Client: How does a nanobody grip a surface where positively charged arginine and lysine side chains lie beside aromatic rings? The charges favour water, while the rings favour being covered. That is the problem at this mostly helical site on a bacterial HigB family toxin, from a type II toxin-antitoxin system.

The target sequence is: MRVISKRPLRDFWQRHPEARPALEDWFRKASAVQAHSFAQLRETFGSADYVDGFTLFDVGGNRYRIAAVVHYDGQRLYVRQVMTHAEYDRNHWRRA

The starting nanobody is: QVQLQESGGGLVQAGGSLRLSCAASGSDSIIFLTGWYRQAPGKEREFVAGIPFFRSTDYADSVKGRFTISRDNDTVYLQMNSLKPEDTAVYYCAAKAVDIDDDDEPKWYWGQGTQVTVSS

Backbone model:
């Protein structure tokens, strides 16, 4: 899938340099995946979840979350927010 | 942009070994594939070996079984064993990468090259 936009990843790892290898690996996998449904997406991202129109990815084990909107017809993945586990637990990403 | 720096070239006798290194730097790119290419005098640049992140390594037929490509963090290596005079060339490191601030199309970035000379 084409990942749009890549800047949230860089902005996050500038604040959290230790996250960069895991976020780069996620980006490579997301760029290569050819899923046409959430079920097919979970074949690559086994811990992915779907909440309120967002697809949530676990990155670096349980340390980080990516909230995205996936358009399967267009093979596009829109990154909305990259979060720590603590930020995700506060549900802040739903209100943006 | 990715910046690539090769090292480890030199003069070696046939049957000998060399190890080339390619160090990648650059803050705003994500690398998908790193590889080695070579160009002998009067010839076109040719593929030698490639190392993608999530696929098997790949080799030109002329170097299979003699050359091994590997990665350690931001450095890619080419171990060259059983060298032949026909291996004499300038060896280039190349990386296929996506710039974070550019469109989504991957681009190729090239090092300056390192000379390998195999004498008989």

Consultant: All the structures and binding effects here are computed predictions, with no laboratory measurement behind them. Numbering runs sequentially along each chain, without an antibody scheme. Each mutant is made from, and compared with, the best design so far, called the reference.

Client: The binder's Asp99, in CDR3, only grazes the target's Lys6. What verdict would you give D99S?

Consultant: Neutral; predicted binding is flat, so the reference stays. Serine also grazes Lys6, while binder Val98 gains contact with target Phe27 and binder Asp103 gains a backbone hydrogen bond to target Arg2. The aspartate's charge seems dispensable in this setting.

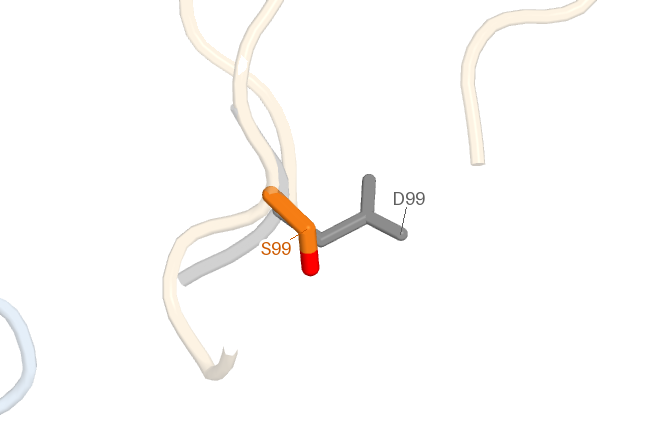
Close-up of D99S, with the old side chain gray and the new one orange; target residues, otherwise blue, are too distant to appear. Each close-up shows one of several predicted models, with close polar atoms joined by dashes; only those that persist from model to model count as bonds in the text.

Client: The binder's Ile31, in CDR1, makes a backbone hydrogen bond to target Arg28. Is I31Y a gain, a loss or neutral?

Consultant: Neutral, by prediction, and it is not kept. Tyrosine makes the same bond, and binder Val98 picks up target Phe27. A contact through the backbone plausibly depends little on the side chain.

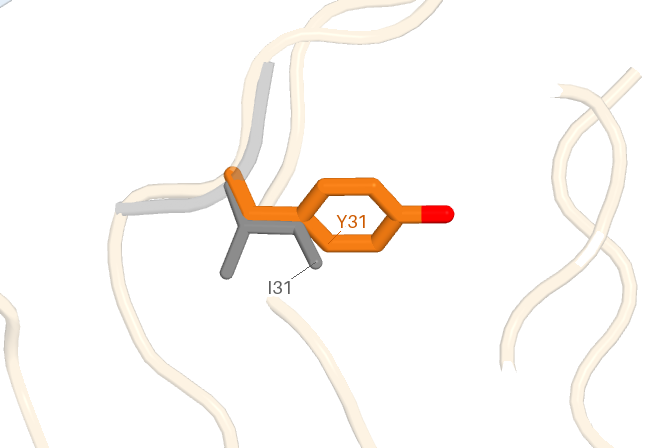
Close-up of I31Y, with no target residue near enough to draw.

Client: The binder's Asp102, in CDR3, brushes target Lys6. Does D102T give better affinity than the reference has?

Consultant: No, predicted affinity is about equal, so aspartate stays. Threonine makes a backbone hydrogen bond to Lys6 and binder Val98 meets target Phe27, but binder Asp101 loses its salt bridge to target Arg7. These changes may cancel.

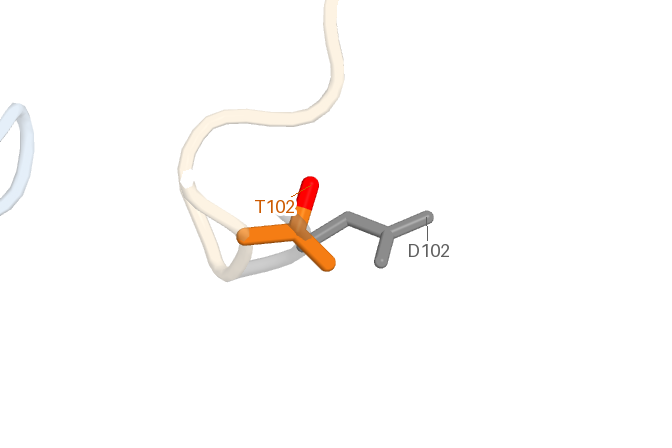
Close-up of D102T, with no target residue near enough to draw.

Client: Return to the binder's Asp99 and its glancing contact with target Lys6. Predict the consequence of D99W for engagement.

Consultant: Probably weaker engagement. The mutant has no reliable modelled placement, so its contacts are unknown. Since serine is tolerated, tryptophan's bulk may be disturbing the loop.

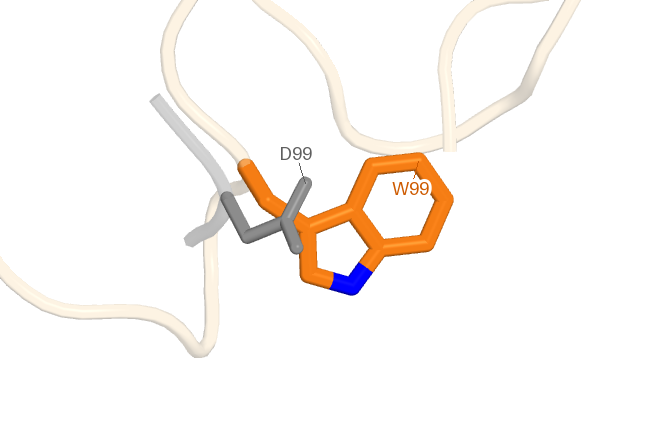
Close-up of D99W, with no target residue within drawing range.

Client: D28Y+D99L changes that same aspartate along with the binder's Asp28, in CDR1, which forms a salt bridge with target Arg10. Your verdict?

Consultant: Unfavourable; predicted binding falls sharply, and no dependable complex emerges. Tyrosine cannot replace a carboxylate's charge pairing with arginine, which may matter, but the two substitutions cannot be judged separately.

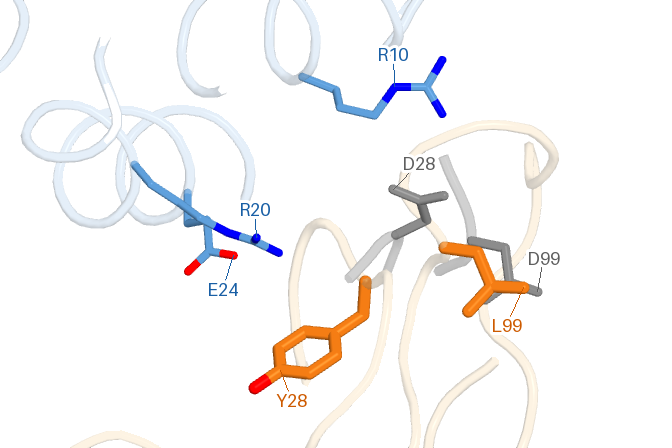
D28Y+D99L laid onto the reference's pose, with target Arg10, Arg20 and Glu24.

Client: The binder's Phe53, in CDR2, rests against target Arg28. How would you label F53G?

Consultant: A large predicted loss, with no trustworthy bound arrangement. An aromatic ring can lie along an arginine's flat charged group or its carbon chain. Glycine offers no such surface and may also loosen the loop.

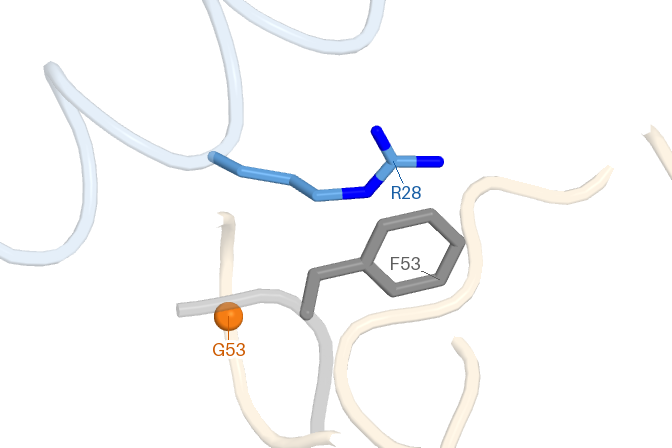
Close-up of F53G with target Arg28.

Client: The binder's Phe32, in CDR1, lies against target Phe27, Arg28 and Ser31. Does F32K improve affinity?

Consultant: No, predicted affinity is far poorer, and the binder's placement becomes uncertain. Lysine removes the ring and brings a positive charge near an arginine, both likely drawbacks.

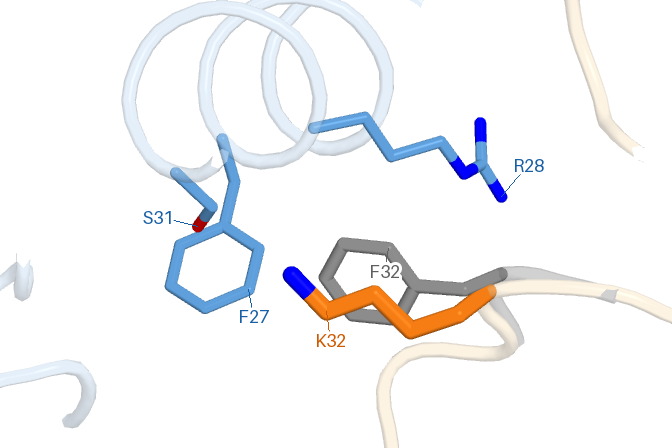
F32K laid onto the reference's pose, with target Phe27, Arg28 and Ser31.

Client: The binder's Ile31 has its backbone bond to target Arg28, and its Phe54, in CDR2, touches target Arg28 and Lys29. What would I31V+F54A do to engagement?

Consultant: Probably strengthen it, and this mutant becomes the reference. Valine keeps the backbone bond, alanine makes no lasting target contact, and binder Asp101 loses its bridge to target Arg7. These contacts do not explain the improvement, and neither substitution can be credited alone.

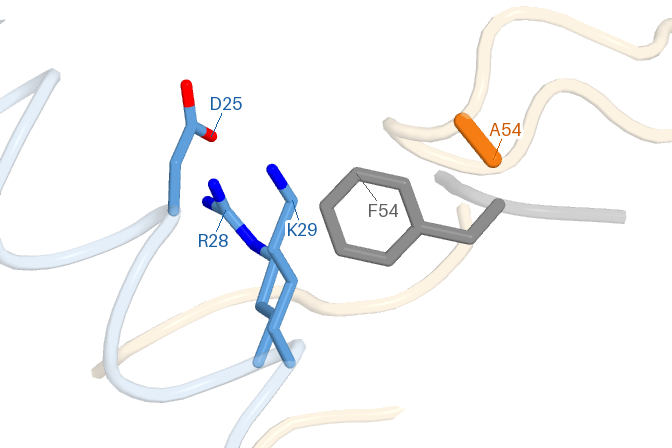
Close-up of F54A with target Asp25, Arg28 and Lys29.

Client: In this reference, binder Asp28 touches and pairs with target Arg10, while binder Phe53 rests on target Arg28. What is your verdict on D28Y+F53M?

Consultant: Unfavourable; computed binding drops steeply, leaving no credible pose. A charge pair is removed and a flat ring becomes a flexible chain. Either or both could be responsible.

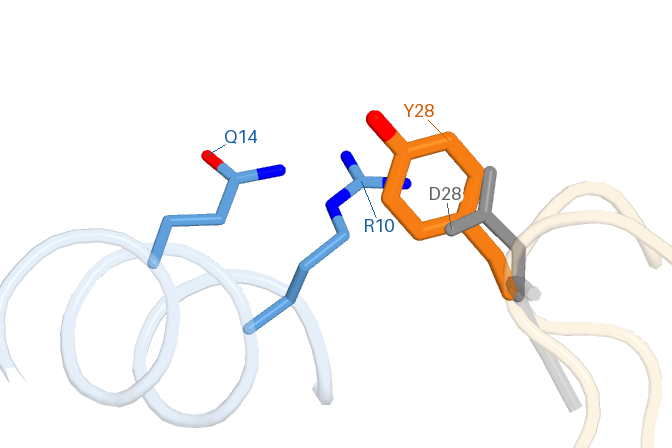
D28Y laid onto the reference's pose, with target Arg10 and Gln14.

Client: F53L+D102T replaces the binder's ring on target Arg28 and the aspartate that skims target Lys6. Gain, loss or neutral?

Consultant: A predicted loss. Leucine still touches Arg28, threonine has no steady partner, and binder Asp103 gains a backbone hydrogen bond to Lys6. D102T alone is neutral in the starting design, so suspicion falls on leucine as a poorer surface for arginine, though the backgrounds differ.

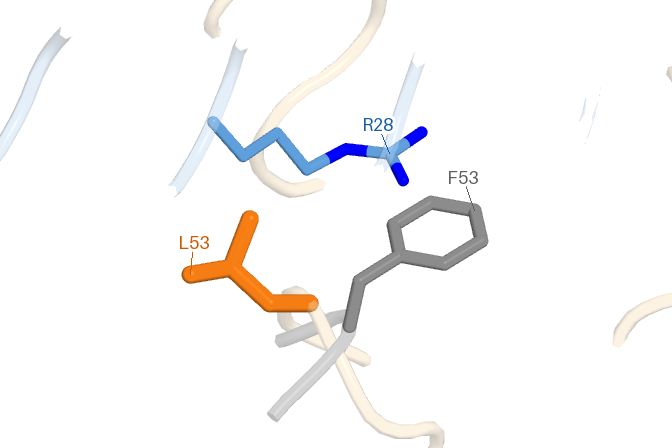
Close-up of F53L with target Arg28.

Client: The binder's Ile100, in CDR3, nestles against target Lys6, Arg10 and Trp13. Does I100L give better affinity?

Consultant: Yes, better predicted affinity, making this the new reference. Leucine touches the same residues, while binder Asp28 switches its salt bridge from target Arg10 to Arg20. Moving the side chain's branch outward may improve its fit against the tryptophan and the carbon stems of the basic residues.

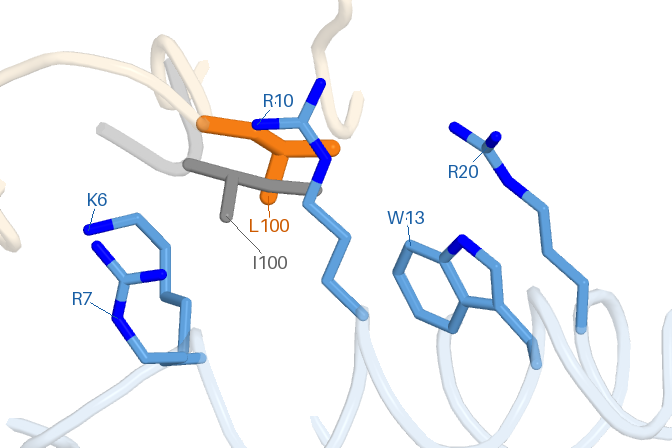
Close-up of I100L with target Lys6, Arg7, Arg10, Trp13 and Arg20.

Client: Take the binder's Phe32 again, against target Phe27, Arg28 and Ser31. What do you predict for F32L?

Consultant: Probably much weaker engagement. Leucine reaches Phe27 and Arg28 but misses Ser31. At target Arg20, binder Asp28 loses its bridge and binder Ser27 gains a backbone hydrogen bond, while binder Asp103 meets target Ser5. Hydrophobicity alone seems insufficient here; the ring's shape probably matters.

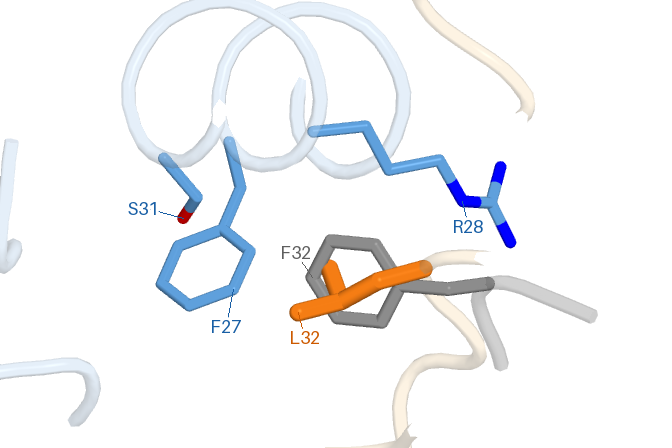
Close-up of F32L with target Phe27, Arg28 and Ser31.

Client: The binder's Asp99 still has only marginal contact with target Lys6. What verdict does D99N get?

Consultant: Unfavourable; predicted binding goes down. Asparagine's contact is equally marginal. Binder Asp103 gains a hydrogen bond to the backbone of target Ser5, and binder Asp28 loses its bridge to target Arg20. The cause is unclear, since serine also removes the charge and is tolerated in the starting design.

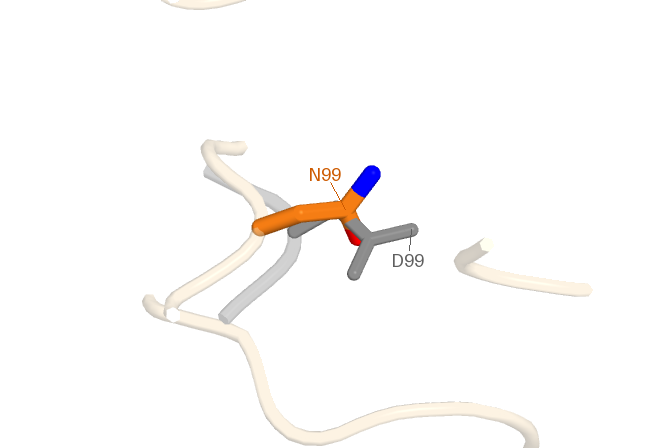
Close-up of D99N, with no target residue near enough to draw.

Client: The binder's Ile30, in CDR1, sits among target Trp13, Glu24, Phe27 and Arg28, and its Phe53 leans on that arginine. How would you label I30D+F53Y?

Consultant: A large predicted loss, without a reliable structure to inspect. Aspartate among aromatic rings and beside a glutamate is plausibly costly, but the hydroxyl added at binder position 53 may contribute too.

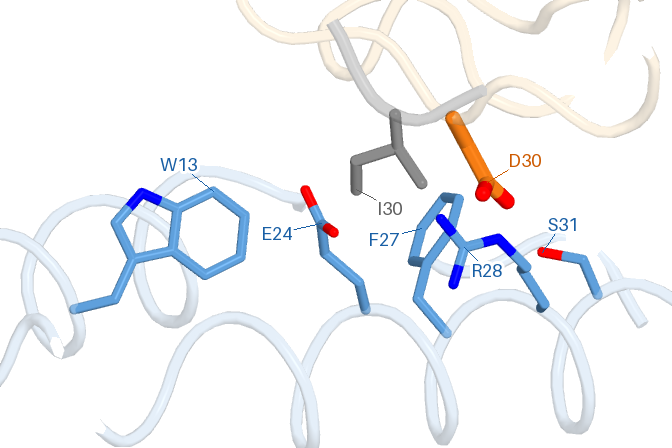
I30D laid onto the reference's pose, with target Trp13, Glu24, Phe27, Arg28 and Ser31.

Client: The binder's Asp101, in CDR3, forms a salt bridge with target Arg10. Does D101N improve on the reference's affinity?

Consultant: No, poorer affinity is expected. Asparagine holds Arg10 through a hydrogen bond instead. The two side chains are similar in shape, which suggests that the negative charge itself is valuable here.

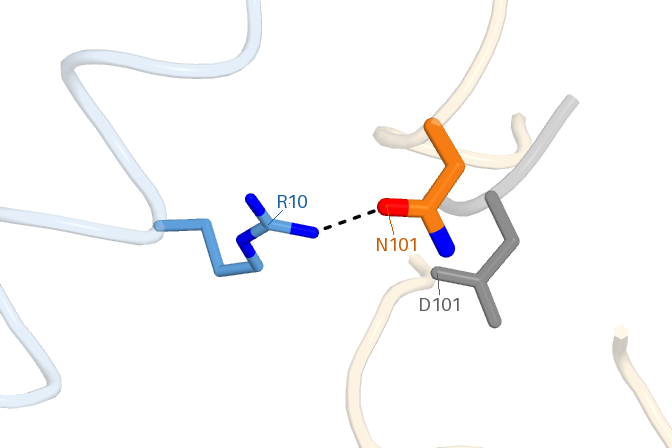
Close-up of D101N with target Arg10.

Client: The binder's Phe32 and Phe53 both contact target Arg28, with Phe32 also touching target Phe27 and Ser31. Predict the consequence of F32L+F53L.

Consultant: Probably far weaker engagement, with no convincing bound pose. F32L alone is already very damaging, so the share due to F53L is unknown. The arginine presumably loses two flat packing partners.

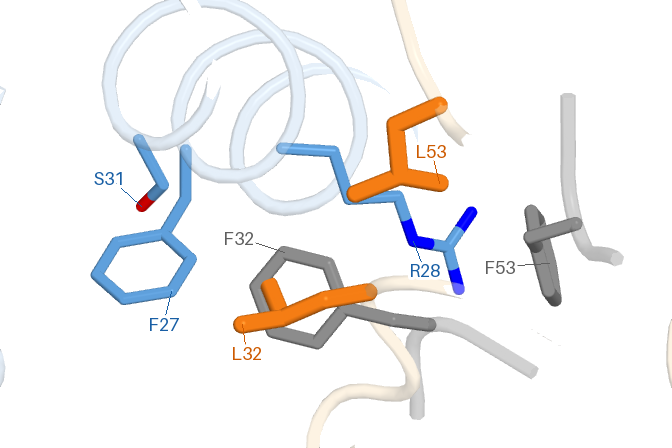
Close-up of F32L+F53L with target Phe27, Arg28 and Ser31.

Client: The binder's Val98, in CDR3, touches target Lys6 and Phe27. Your verdict on V98W?

Consultant: Unfavourable; modelled binding goes down a long way. Tryptophan keeps those contacts and extends to target Arg28 and Ser31, but binder Phe32 loses Phe27 and Arg28. At target Arg20, a backbone hydrogen bond from binder Ser27 replaces the bridge from binder Asp28. The large ring probably crowds Phe32 out of its place.

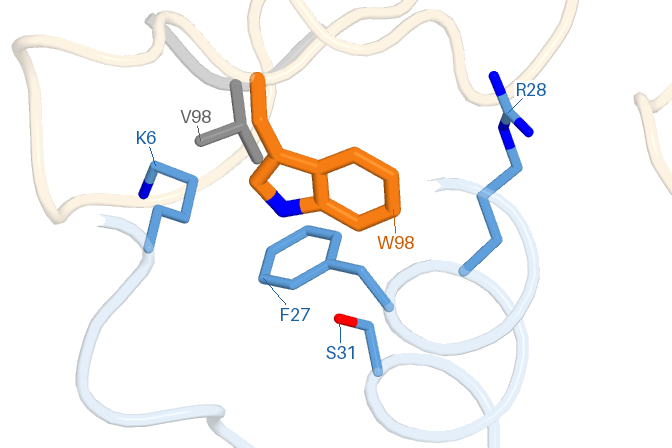
Close-up of V98W with target Lys6, Phe27, Arg28 and Ser31.

Client: F32Y adds a hydroxyl to the binder's ring against target Phe27, Arg28 and Ser31. Gain, loss or neutral?

Consultant: A large loss, by prediction. Tyrosine retains Phe27 and Arg28 but not Ser31, and binder Leu100 stops packing against target Arg10. The hydroxyl may lack room or a bonding partner, so being aromatic is apparently not enough either.

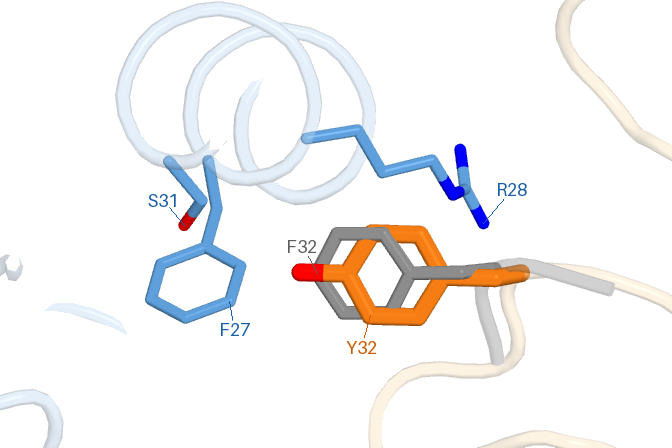
Close-up of F32Y with target Phe27, Arg28 and Ser31.

Client: V98A shortens the binder's valine beside target Lys6 and Phe27. Does it give better affinity than the reference has?

Consultant: Yes, better predicted affinity, and it is kept. Alanine preserves both contacts. Target Lys6 gains a salt bridge with binder Asp102 and a backbone hydrogen bond with binder Asp104, although binder Ser29 loses its backbone bond to target Arg20. A smaller side chain may let CDR3 settle around the lysine while leaving room for binder Phe32.

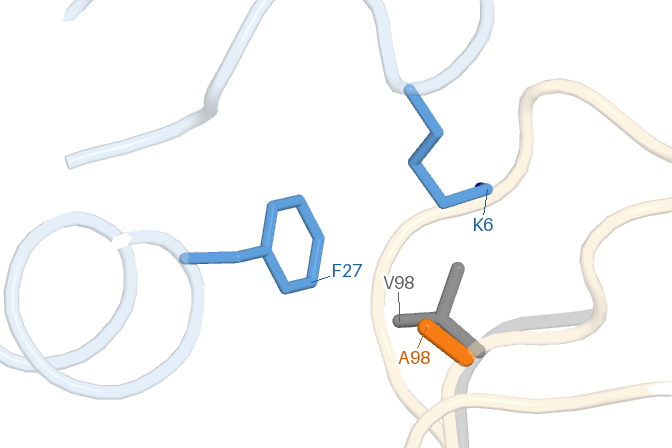
Close-up of V98A with target Lys6 and Phe27.

Client: Which design is best overall?

Consultant: The one carrying I31V+F54A+V98A+I100L. It is predicted to bind far better than the starting nanobody, and its interface is modelled with confidence.

Its sequence is: QVQLQESGGGLVQAGGSLRLSCAASGSDSIVFLTGWYRQAPGKEREFVAGIPFARSTDYADSVKGRFTISRDNDTVYLQMNSLKPEDTAVYYCAAKAADLDDDDEPKWYWGQGTQVTVSS

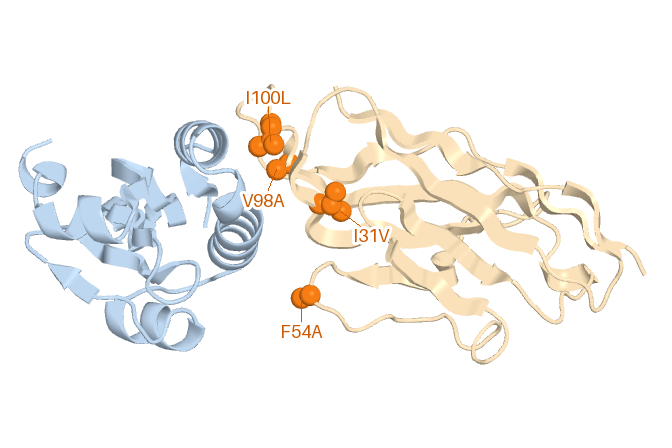
The whole final complex, with the target pale blue, the binder pale orange and the side chains that differ from the start as orange spheres.

Client: What does this target want from a binder?

Consultant: The predictions favour closely fitted nonpolar side chains accompanied by acidic ones. The binder's Ile30, Phe32 and Phe53 cover the target's Trp13, Phe27 and Arg28 between them. Binder position 32 prefers phenylalanine by a wide margin over lysine, leucine or tyrosine. Phenylalanine also looks best at 53 and a hydrophobic residue at 30, though much of that evidence comes from paired substitutions. In CDR3, small alanine is favoured at 98, and leucine over isoleucine at 100.

Around that packing, the predictions favour a negative charge at binder position 101 for target Arg10, and probably at 28, which pairs with target Arg20. The binder's Asp102 also pairs with target Lys6, while backbone hydrogen bonds tie CDR3 to target Arg2, Lys6 and Arg10, and binder Val31 to target Arg28. Binder position 54 need not be aromatic, at least alongside Val31.

The predictions argue against tryptophan at binder position 98 or 99, asparagine at 99 or 101, and charges within the nonpolar patch. Judge each side chain by what it does to its neighbours too, because one that touches more of the target can still displace a more valuable contact.